Substitutions in a nanobody against phosphopantetheine adenylyltransferase

The target is bacterial phosphopantetheine adenylyltransferase: MKNIAVYPGSFDPFTNGHLDIIRRAHPLFEEIIIAVAINSKKSSLFSPEERVEMIGKVFKGWDKIKIDTFEGLTVDYCKEKNSRVILRGLRAVTDFDYEYAISLMNKKLAPEIETYFLMADNEYSFVSSTIVKEVARHGRAVSNQVPDIVGDALTKKFSV

The starting nanobody, numbered sequentially rather than by an antibody scheme, is: QVQLVESGGGLVQAGGSLRLSCAASGATSNLRVMTWFRQAPGKEREFVAAVNGNGDRTTYLPSVKGRFTISRDNAKNTVYLQMSSLKPEDTAVYYCGGEFPAGSYSFDGELYWGQGTQVTVSS

The predicted pose of the binder on its target:
């Protein structure tokens, strides 16, 4: 069986924090699916198609990376894709209690699926998609917090 | 459920100093990145500073770097903005923002805002 990890998120937008987690995970798995979660009840800055396209450009030339969308429970998506691993990133100690609670709930729902936690480099510990969006909305550059292609997309999204 | 309350604003002469505080109450155990934004009359809200969850990484608007210091005390669930060498162009309502988890994605969150505190710098 392939060692497949699922990395779920909104990725609205994808950040250097997310990239750091994929880079750390890349040598550990035969395949990583970057799974863009669709939440029809929340507005997003970028459409699911835009997010998939941007992430695809970030990982152009990388092997073992797939980009997909999903709706519903992460554990159900994992079963569909024959993955037993949910990959999660932690930026700081303040993330742990929430992520641990989510991992326990997922384990109860699907005991065969494990959550692997990877710590982001401390350099990325203040990187947040929501703060990136707020900064970009007000004309501020977000270099060093997002990949260049994402920074360009943010500038374009908020230009007149 | 989470409430952010700013304090410490006021009137100060140019060159002076102020310390803003932002106290978080309610479901505070999952506070992540904390931030300050400001909004001058007739202008868009602009980013001022942010601090990571542990308090050891910060970033600043270039025009305030070296004059303003953001810090946090997680035991008190409070974030601070120490402002020095204040200029009339620093006059604004200062808003504290707190990032909280949204859904099950660790780099995704929602920002919760306080009501703001007025800072007025006279020439």

All the structures and binding effects here come from computation, and experiments would be needed to confirm them.

1. We begin with two substitutions in the nanobody, Val33Pro in CDR1 and Ser104Gly in CDR3. This variant is expected to be a much weaker binder than the starting design, and it has no reliable placement on the target. Originally, Val33 rests against target Phe126 and Ile131, while Ser104 touches target Ile102 and hydrogen-bonds through its backbone to target Arg88. Proline restricts a backbone and glycine loosens it, so either could disturb its loop, but this pair cannot tell us which matters.

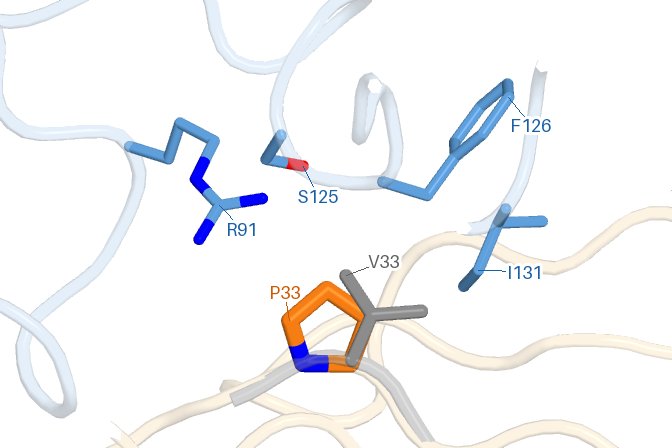
Val33Pro, overlaid on the earlier pose, with the old side chain in gray, the new one in orange, and target Arg91, Ser125, Phe126 and Ile131 in blue. The close-ups each come from a single predicted structure, whose polar contacts are dashed; the discussion ignores those that don't recur across predictions.

2. Back on the starting design, we look at Glu99Leu in CDR3. Here too we expect a much weaker binder. The nanobody's glutamate forms a salt bridge with target Arg91 and a hydrogen bond with target Ser128. Leucine can make neither, which probably explains why no convincing complex emerges.

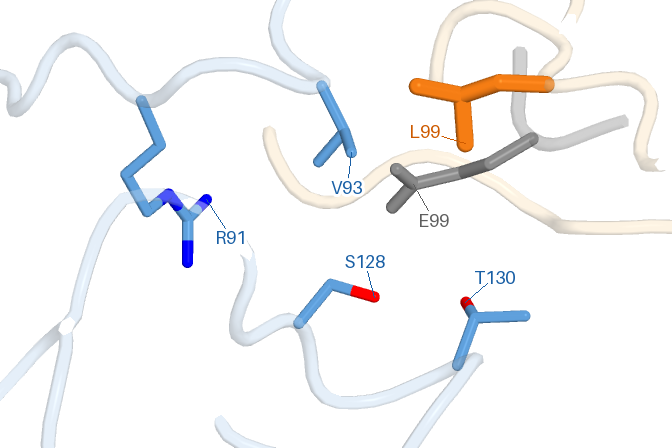
Glu99Leu beside target Arg91, Val93, Ser128 and Thr130.

3. Asp108Thr, also in CDR3, is expected to make a far weaker binder than the starting design. Asp108 hydrogen-bonds to the backbone of target Ser10, whereas the threonine variant has no dependable pose. Threonine can form hydrogen bonds, but its neutral, branched side chain may be a poor stand-in for a carboxylate against this loop.

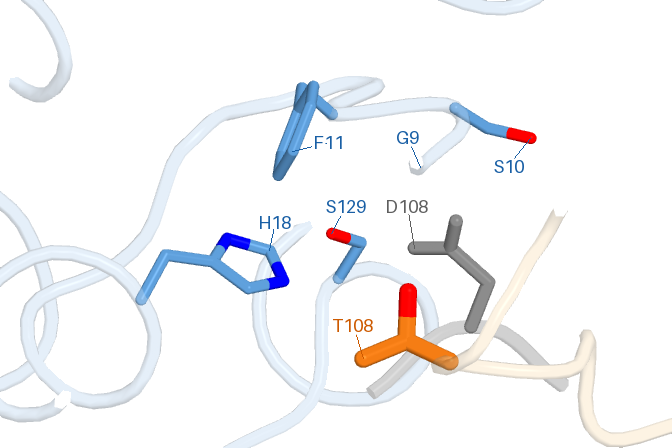
Asp108Thr with target Gly9, Ser10, Phe11, His18 and Ser129.

4. Now take Arg32Tyr in CDR1 together with Glu110Asp in CDR3. The expectation is a much weaker binder, with no trustworthy structure to inspect. In the running best, Arg32 lies near the like charge of target Arg91 but forms salt bridges with target Asp95 and Glu99. The nanobody's Glu110 only grazes target Lys42 and Thr130. Losing the salt bridges is a plausible cause, although the two substitutions are not separated.

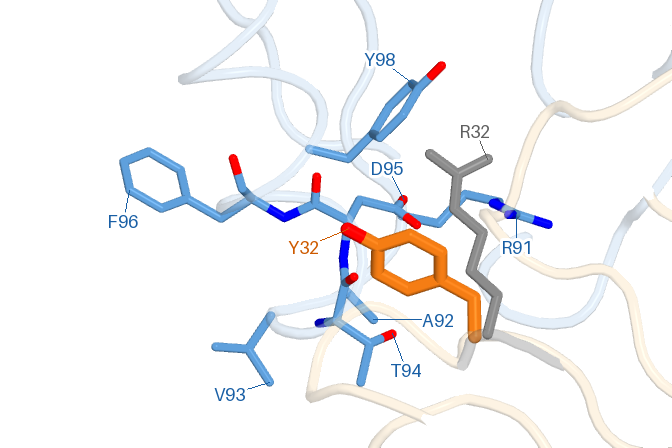
Arg32Tyr, overlaid on the earlier pose, near target Arg91, Thr94, Asp95 and Tyr98.

5. With Gly103Ser in CDR3, the nanobody is expected to be a much weaker binder. Gly103 uses its backbone to hydrogen-bond with target Tyr98, and the serine variant cannot be placed with confidence. The loop may need a backbone shape that glycine adopts easily, or it may lack room for a side chain.

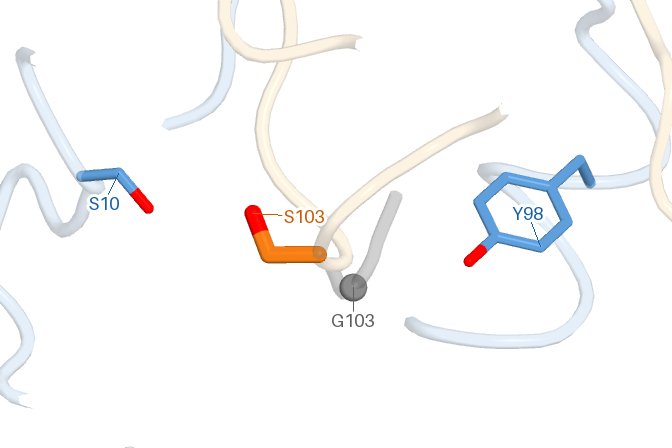
Gly103Ser with target Ser10 and Tyr98.

6. This variant combines Leu31Val in CDR1 with Asn52Phe in CDR2, and is expected to be a far weaker binder. Leu31 makes only glancing contact with target Thr94, while Asn52 sits against target Ser125 and hydrogen-bonds to it. Phenylalanine would remove that bond and add bulk at a polar contact. That is a reasonable suspicion, but without a reliable new pose or separate tests, we cannot rule out the valine.

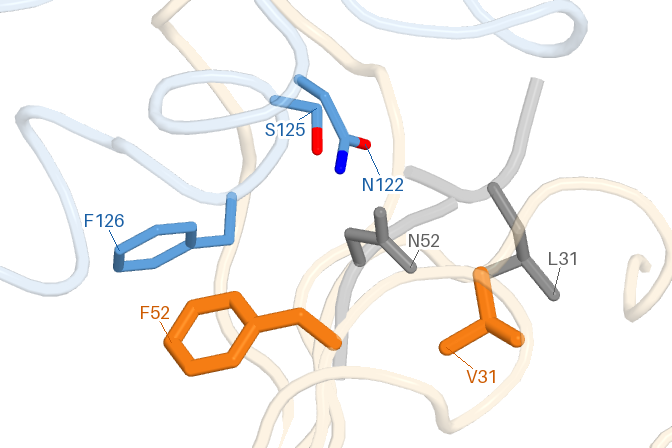
Asn52Phe and Leu31Val, shown with target Asn122, Ser125 and Phe126.

7. We return to CDR3 for Asp108Leu, and again a much weaker binder is expected. Leucine's side chain cannot reproduce the aspartate's hydrogen bond to the backbone of target Ser10, and no credible pose results. Taken with the threonine variant, this suggests that the site favors a carboxylate. The starting design remains the running best.

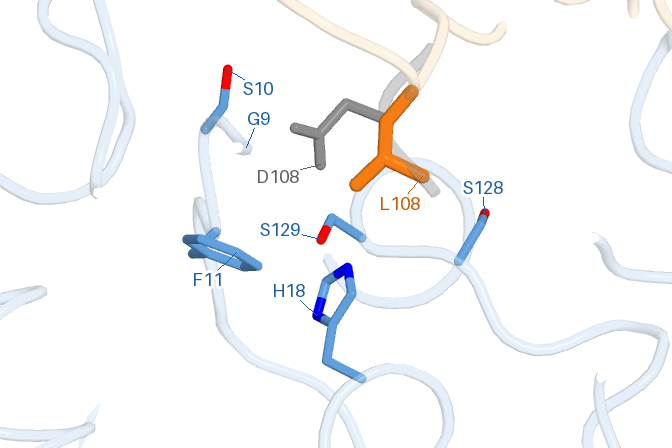
Asp108Leu among target Gly9, Ser10, Phe11, His18, Ser128 and Ser129.

8. Next come Asn54Asp in CDR2 and Asp108Glu in CDR3. Together they are expected to give a stronger binder. Asn54 lay against target Ala92 and hydrogen-bonded to the backbone of target Val93, but Asp54 only brushes them. Glu108 keeps the bond to the target's Ser10 backbone and adds hydrogen bonds to its Phe11 backbone and its Ser10 and His18 side chains, while nestling against target Gly9, Ser10 and His18. Elsewhere, nanobody Thr35 meets target Ile131, Phe107 meets target Val127, and the Ser106 backbone bonds to target His18, although Ser104 loses target Arg88 and Ile102. The same charge on a longer arm seems to reach more partners, but neither substitution is tested alone. Both are carried forward in the new running best.

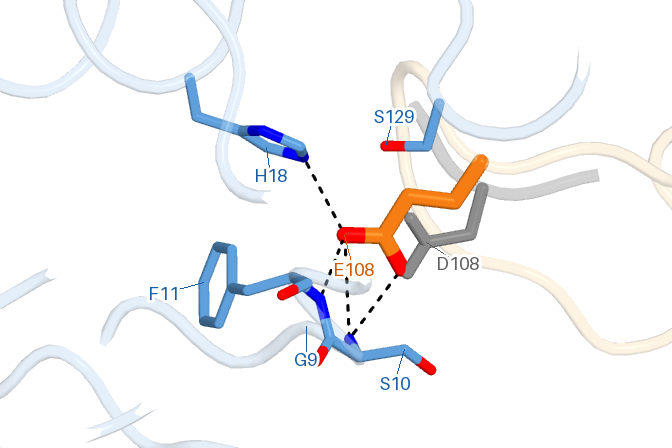
Asp108Glu with target Gly9, Ser10, Phe11, His18 and Ser129.

9. On that background, Glu99Asp in CDR3 is expected to produce a much weaker binder, with no well-defined complex. Aspartate keeps the charge but is one carbon shorter, so it may fail to reach the glutamate's partners, target Arg91 and Ser128. Recalling the leucine variant, we can infer that this position needs both charge and length.

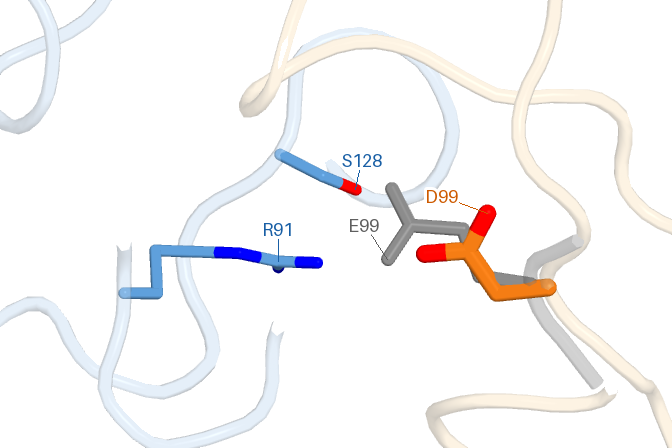
Glu99Asp beside target Arg91 and Ser128.

10. Consider Arg32Asn in CDR1 with Arg57Phe in CDR2. We expect a far weaker binder than the running best, and its position on the target is uncertain. Arg32 had leaned on target Asp95 and formed a salt bridge with it, while Arg57 lay against target Asn122. Both variants that remove Arg32 fare badly, which hints that its charge matters, but each carries a second substitution.

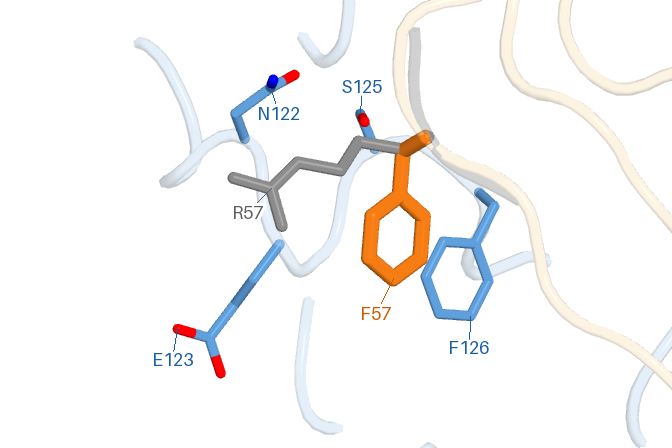
Arg57Phe, overlaid on the earlier pose, near target Asn122, Glu123, Ser125 and Phe126.

11. Val33Pro now appears on its own, and the variant is expected to be a much weaker binder. Valine's contacts with target Phe126 and Ile131 give way to no dependable pose at all. In this background, then, proline alone is enough to do the damage. It removes a backbone NH and constrains the chain, which may distort the support for this hydrophobic contact.

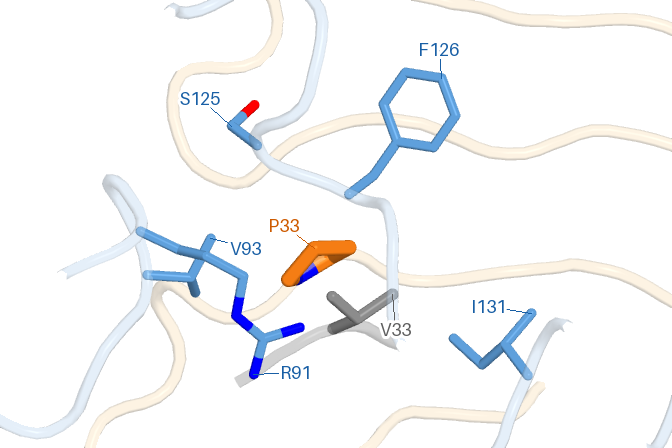
Val33Pro with target Arg91, Val93, Ser125, Phe126 and Ile131.

12. Pairing Val33Trp in CDR1 with Phe107Asp in CDR3 is expected to yield a far weaker binder, again without a reliable pose. Phe107 normally sits among target Gly17, His18, Ile21, Arg91, Ala120 and Val127, and shares a backbone hydrogen bond with target Ser129. Aspartate would put a small charged group where the ring was, while tryptophan could crowd valine's place against target Phe126 and Ile131. Either might account for the result.

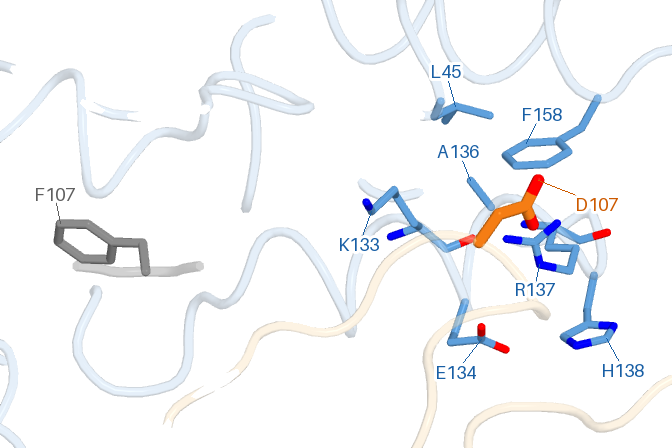
Phe107Asp, overlaid on the earlier pose, with target Lys133, Glu134, Arg137 and His138 among the residues drawn.

13. Ser106Thr adds a methyl group in CDR3, and a much weaker binder is expected. The serine fits against target Gly89, hydrogen-bonds to that residue's backbone and to target Glu99, and bonds through its own backbone to target His18. Threonine keeps the hydroxyl, yet no convincing complex is found. The likely lesson is that this spot is too tight for branching.

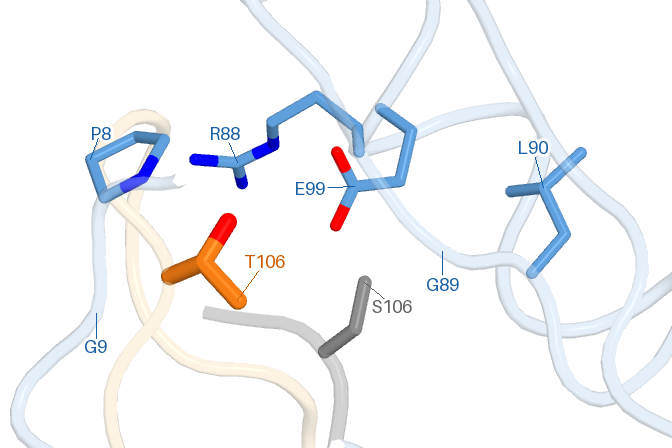
Ser106Thr, overlaid on the earlier pose, near target Pro8, Gly9, Arg88, Gly89 and Glu99.

14. The variant with Ala102Val in CDR3 is expected to be a stronger binder. Alanine only skims target Tyr98, and valine has no persistent target contact, so local contacts do not explain the gain. Farther away, nanobody Asn30 gains contact with target Tyr98, Phe47 meets target Ile131, and the Gly53 backbone bonds to target Thr94. Meanwhile, nanobody Asn52 loses contact with target Phe126, and Asp56 loses a hydrogen bond to target Asn122. The effect may be indirect, through loop shape. Val102 joins the running best.

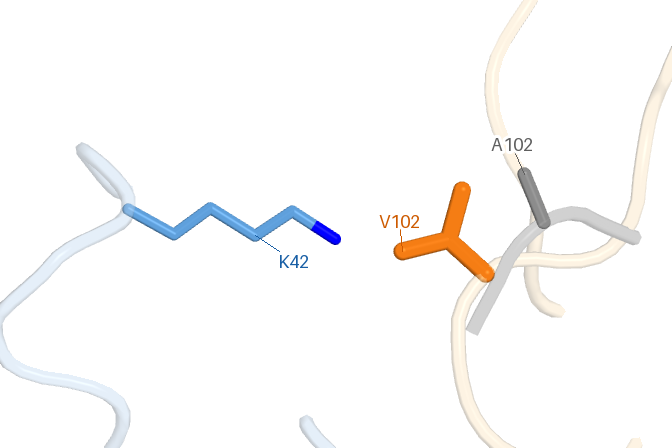
Ala102Val, shown with target Lys42.

15. Now we have Thr58Ser in CDR2 and Tyr105Asn in CDR3. This variant is expected to be a much stronger binder. Position 58 hardly reaches target Phe126 before or after. Tyr105 lay against target Pro8, Gly9 and Ala37, whereas Asn105 rests on target Tyr7 and hydrogen-bonds to the target's Tyr7, His18 and Pro8 backbone. Its neighbors gain too: Ser104 meets target Gly9, and the backbones of Gly103 and Ser106 bond to target Arg88 and Arg91, respectively. In exchange, nanobody Arg32 loses its packing with target Asp95 and a salt bridge to target Glu99, and Gly53 loses its bond to target Thr94. A compact amide may satisfy this site's polar groups better than a large ring, though we cannot exclude a contribution from Ser58. Both substitutions are carried forward.

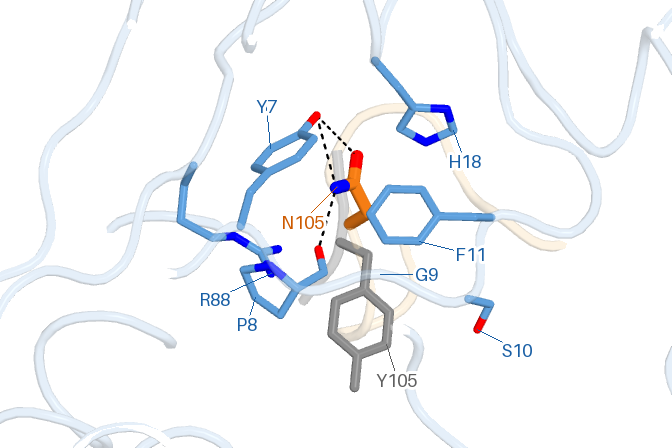
Tyr105Asn among target Tyr7, Pro8, Gly9, His18 and Arg88.

16. Phe107Tyr and Gly109Lys, both in CDR3, are expected to make a much weaker binder than the running best, and the nanobody adopts a different pose. Phe107 had occupied the pocket that includes target His18, Ile21, Tyr124 and Val127, with backbone bonding to target Ser129. Tyr107 instead lies against target Pro8, Arg88, Glu99 and Ile102 and hydrogen-bonds to target Asn106. Gly109 had only brushed target Ser129 and Thr130, while Lys109 bonds through its backbone to target Lys42 and brings its positive charge near target Arg91. The added hydroxyl, or the lysine's bulk and charge, may disfavor the earlier arrangement. Neither substitution is kept.

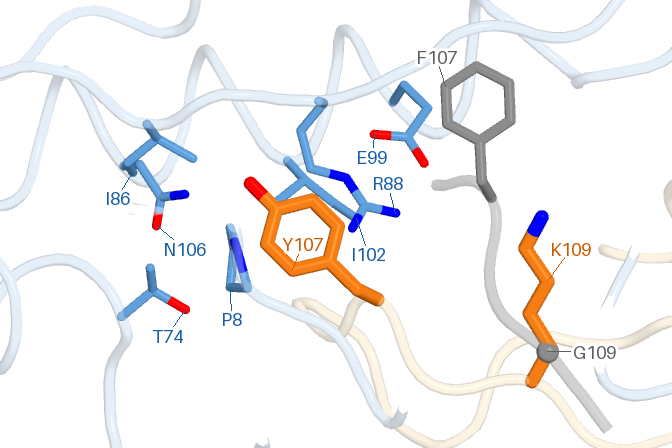
Phe107Tyr and Gly109Lys, with the earlier nanobody overlaid on the variant's pose, near target Pro8, Arg88, Glu99, Ile102 and Asn106.

The best design overall is variant 15, which carries Asn54Asp, Thr58Ser, Ala102Val, Tyr105Asn and Asp108Glu. Its interface is modelled with confidence, and it is expected to be a much stronger binder than the starting nanobody.

Its sequence is: QVQLVESGGGLVQAGGSLRLSCAASGATSNLRVMTWFRQAPGKEREFVAAVNGDGDRSTYLPSVKGRFTISRDNAKNTVYLQMSSLKPEDTAVYYCGGEFPVGSNSFEGELYWGQGTQVTVSS

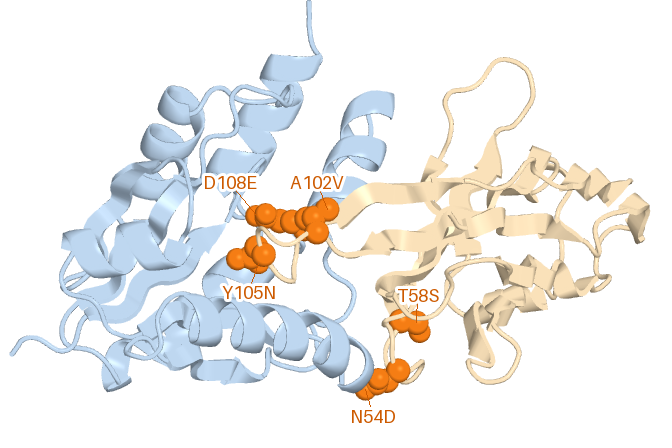
The whole final complex, with the target in pale blue, the nanobody in pale orange, and the side chains that differ from the start as orange spheres.

So what does this target want from a binder? The predictions favor a closely fitted CDR3. They favor glutamate at nanobody position 99, reaching target Arg91 and Ser128, with glycine at 103 and serine at 106, where even small additions are costly. Phenylalanine at 107 fills the pocket around target His18, Ile21 and Val127. Asparagine at 105 and glutamate at 108 hydrogen-bond to the target's Tyr7 to Phe11 segment and to its His18, although each arrived alongside another substitution. Valine is preferred to alanine at 102, without an evident contact of its own.

Around that loop, the favored design covers the target's hydrophobic patch of Phe126, Ile131 and Val135 with nanobody Val33, Thr35, Phe37, Phe47, Thr59 and Leu111. Polar contacts complete the interface. Nanobody Arg32 pairs with target Asp95 and Glu46 with target Arg140, while Glu44 hydrogen-bonds to target His138, Asn52 to target Ser125 and, in the final model, Asp54 to target Val93 and Thr94.

The predictions argue against proline at nanobody position 33, a shorter or nonpolar side chain at 99, and loss of the carboxylate at 108. Replacing Arg32, Asn52 or Phe107 also looks risky, though that evidence comes only from paired substitutions. Above all, they favor matching a side chain's length and shape as carefully as its charge.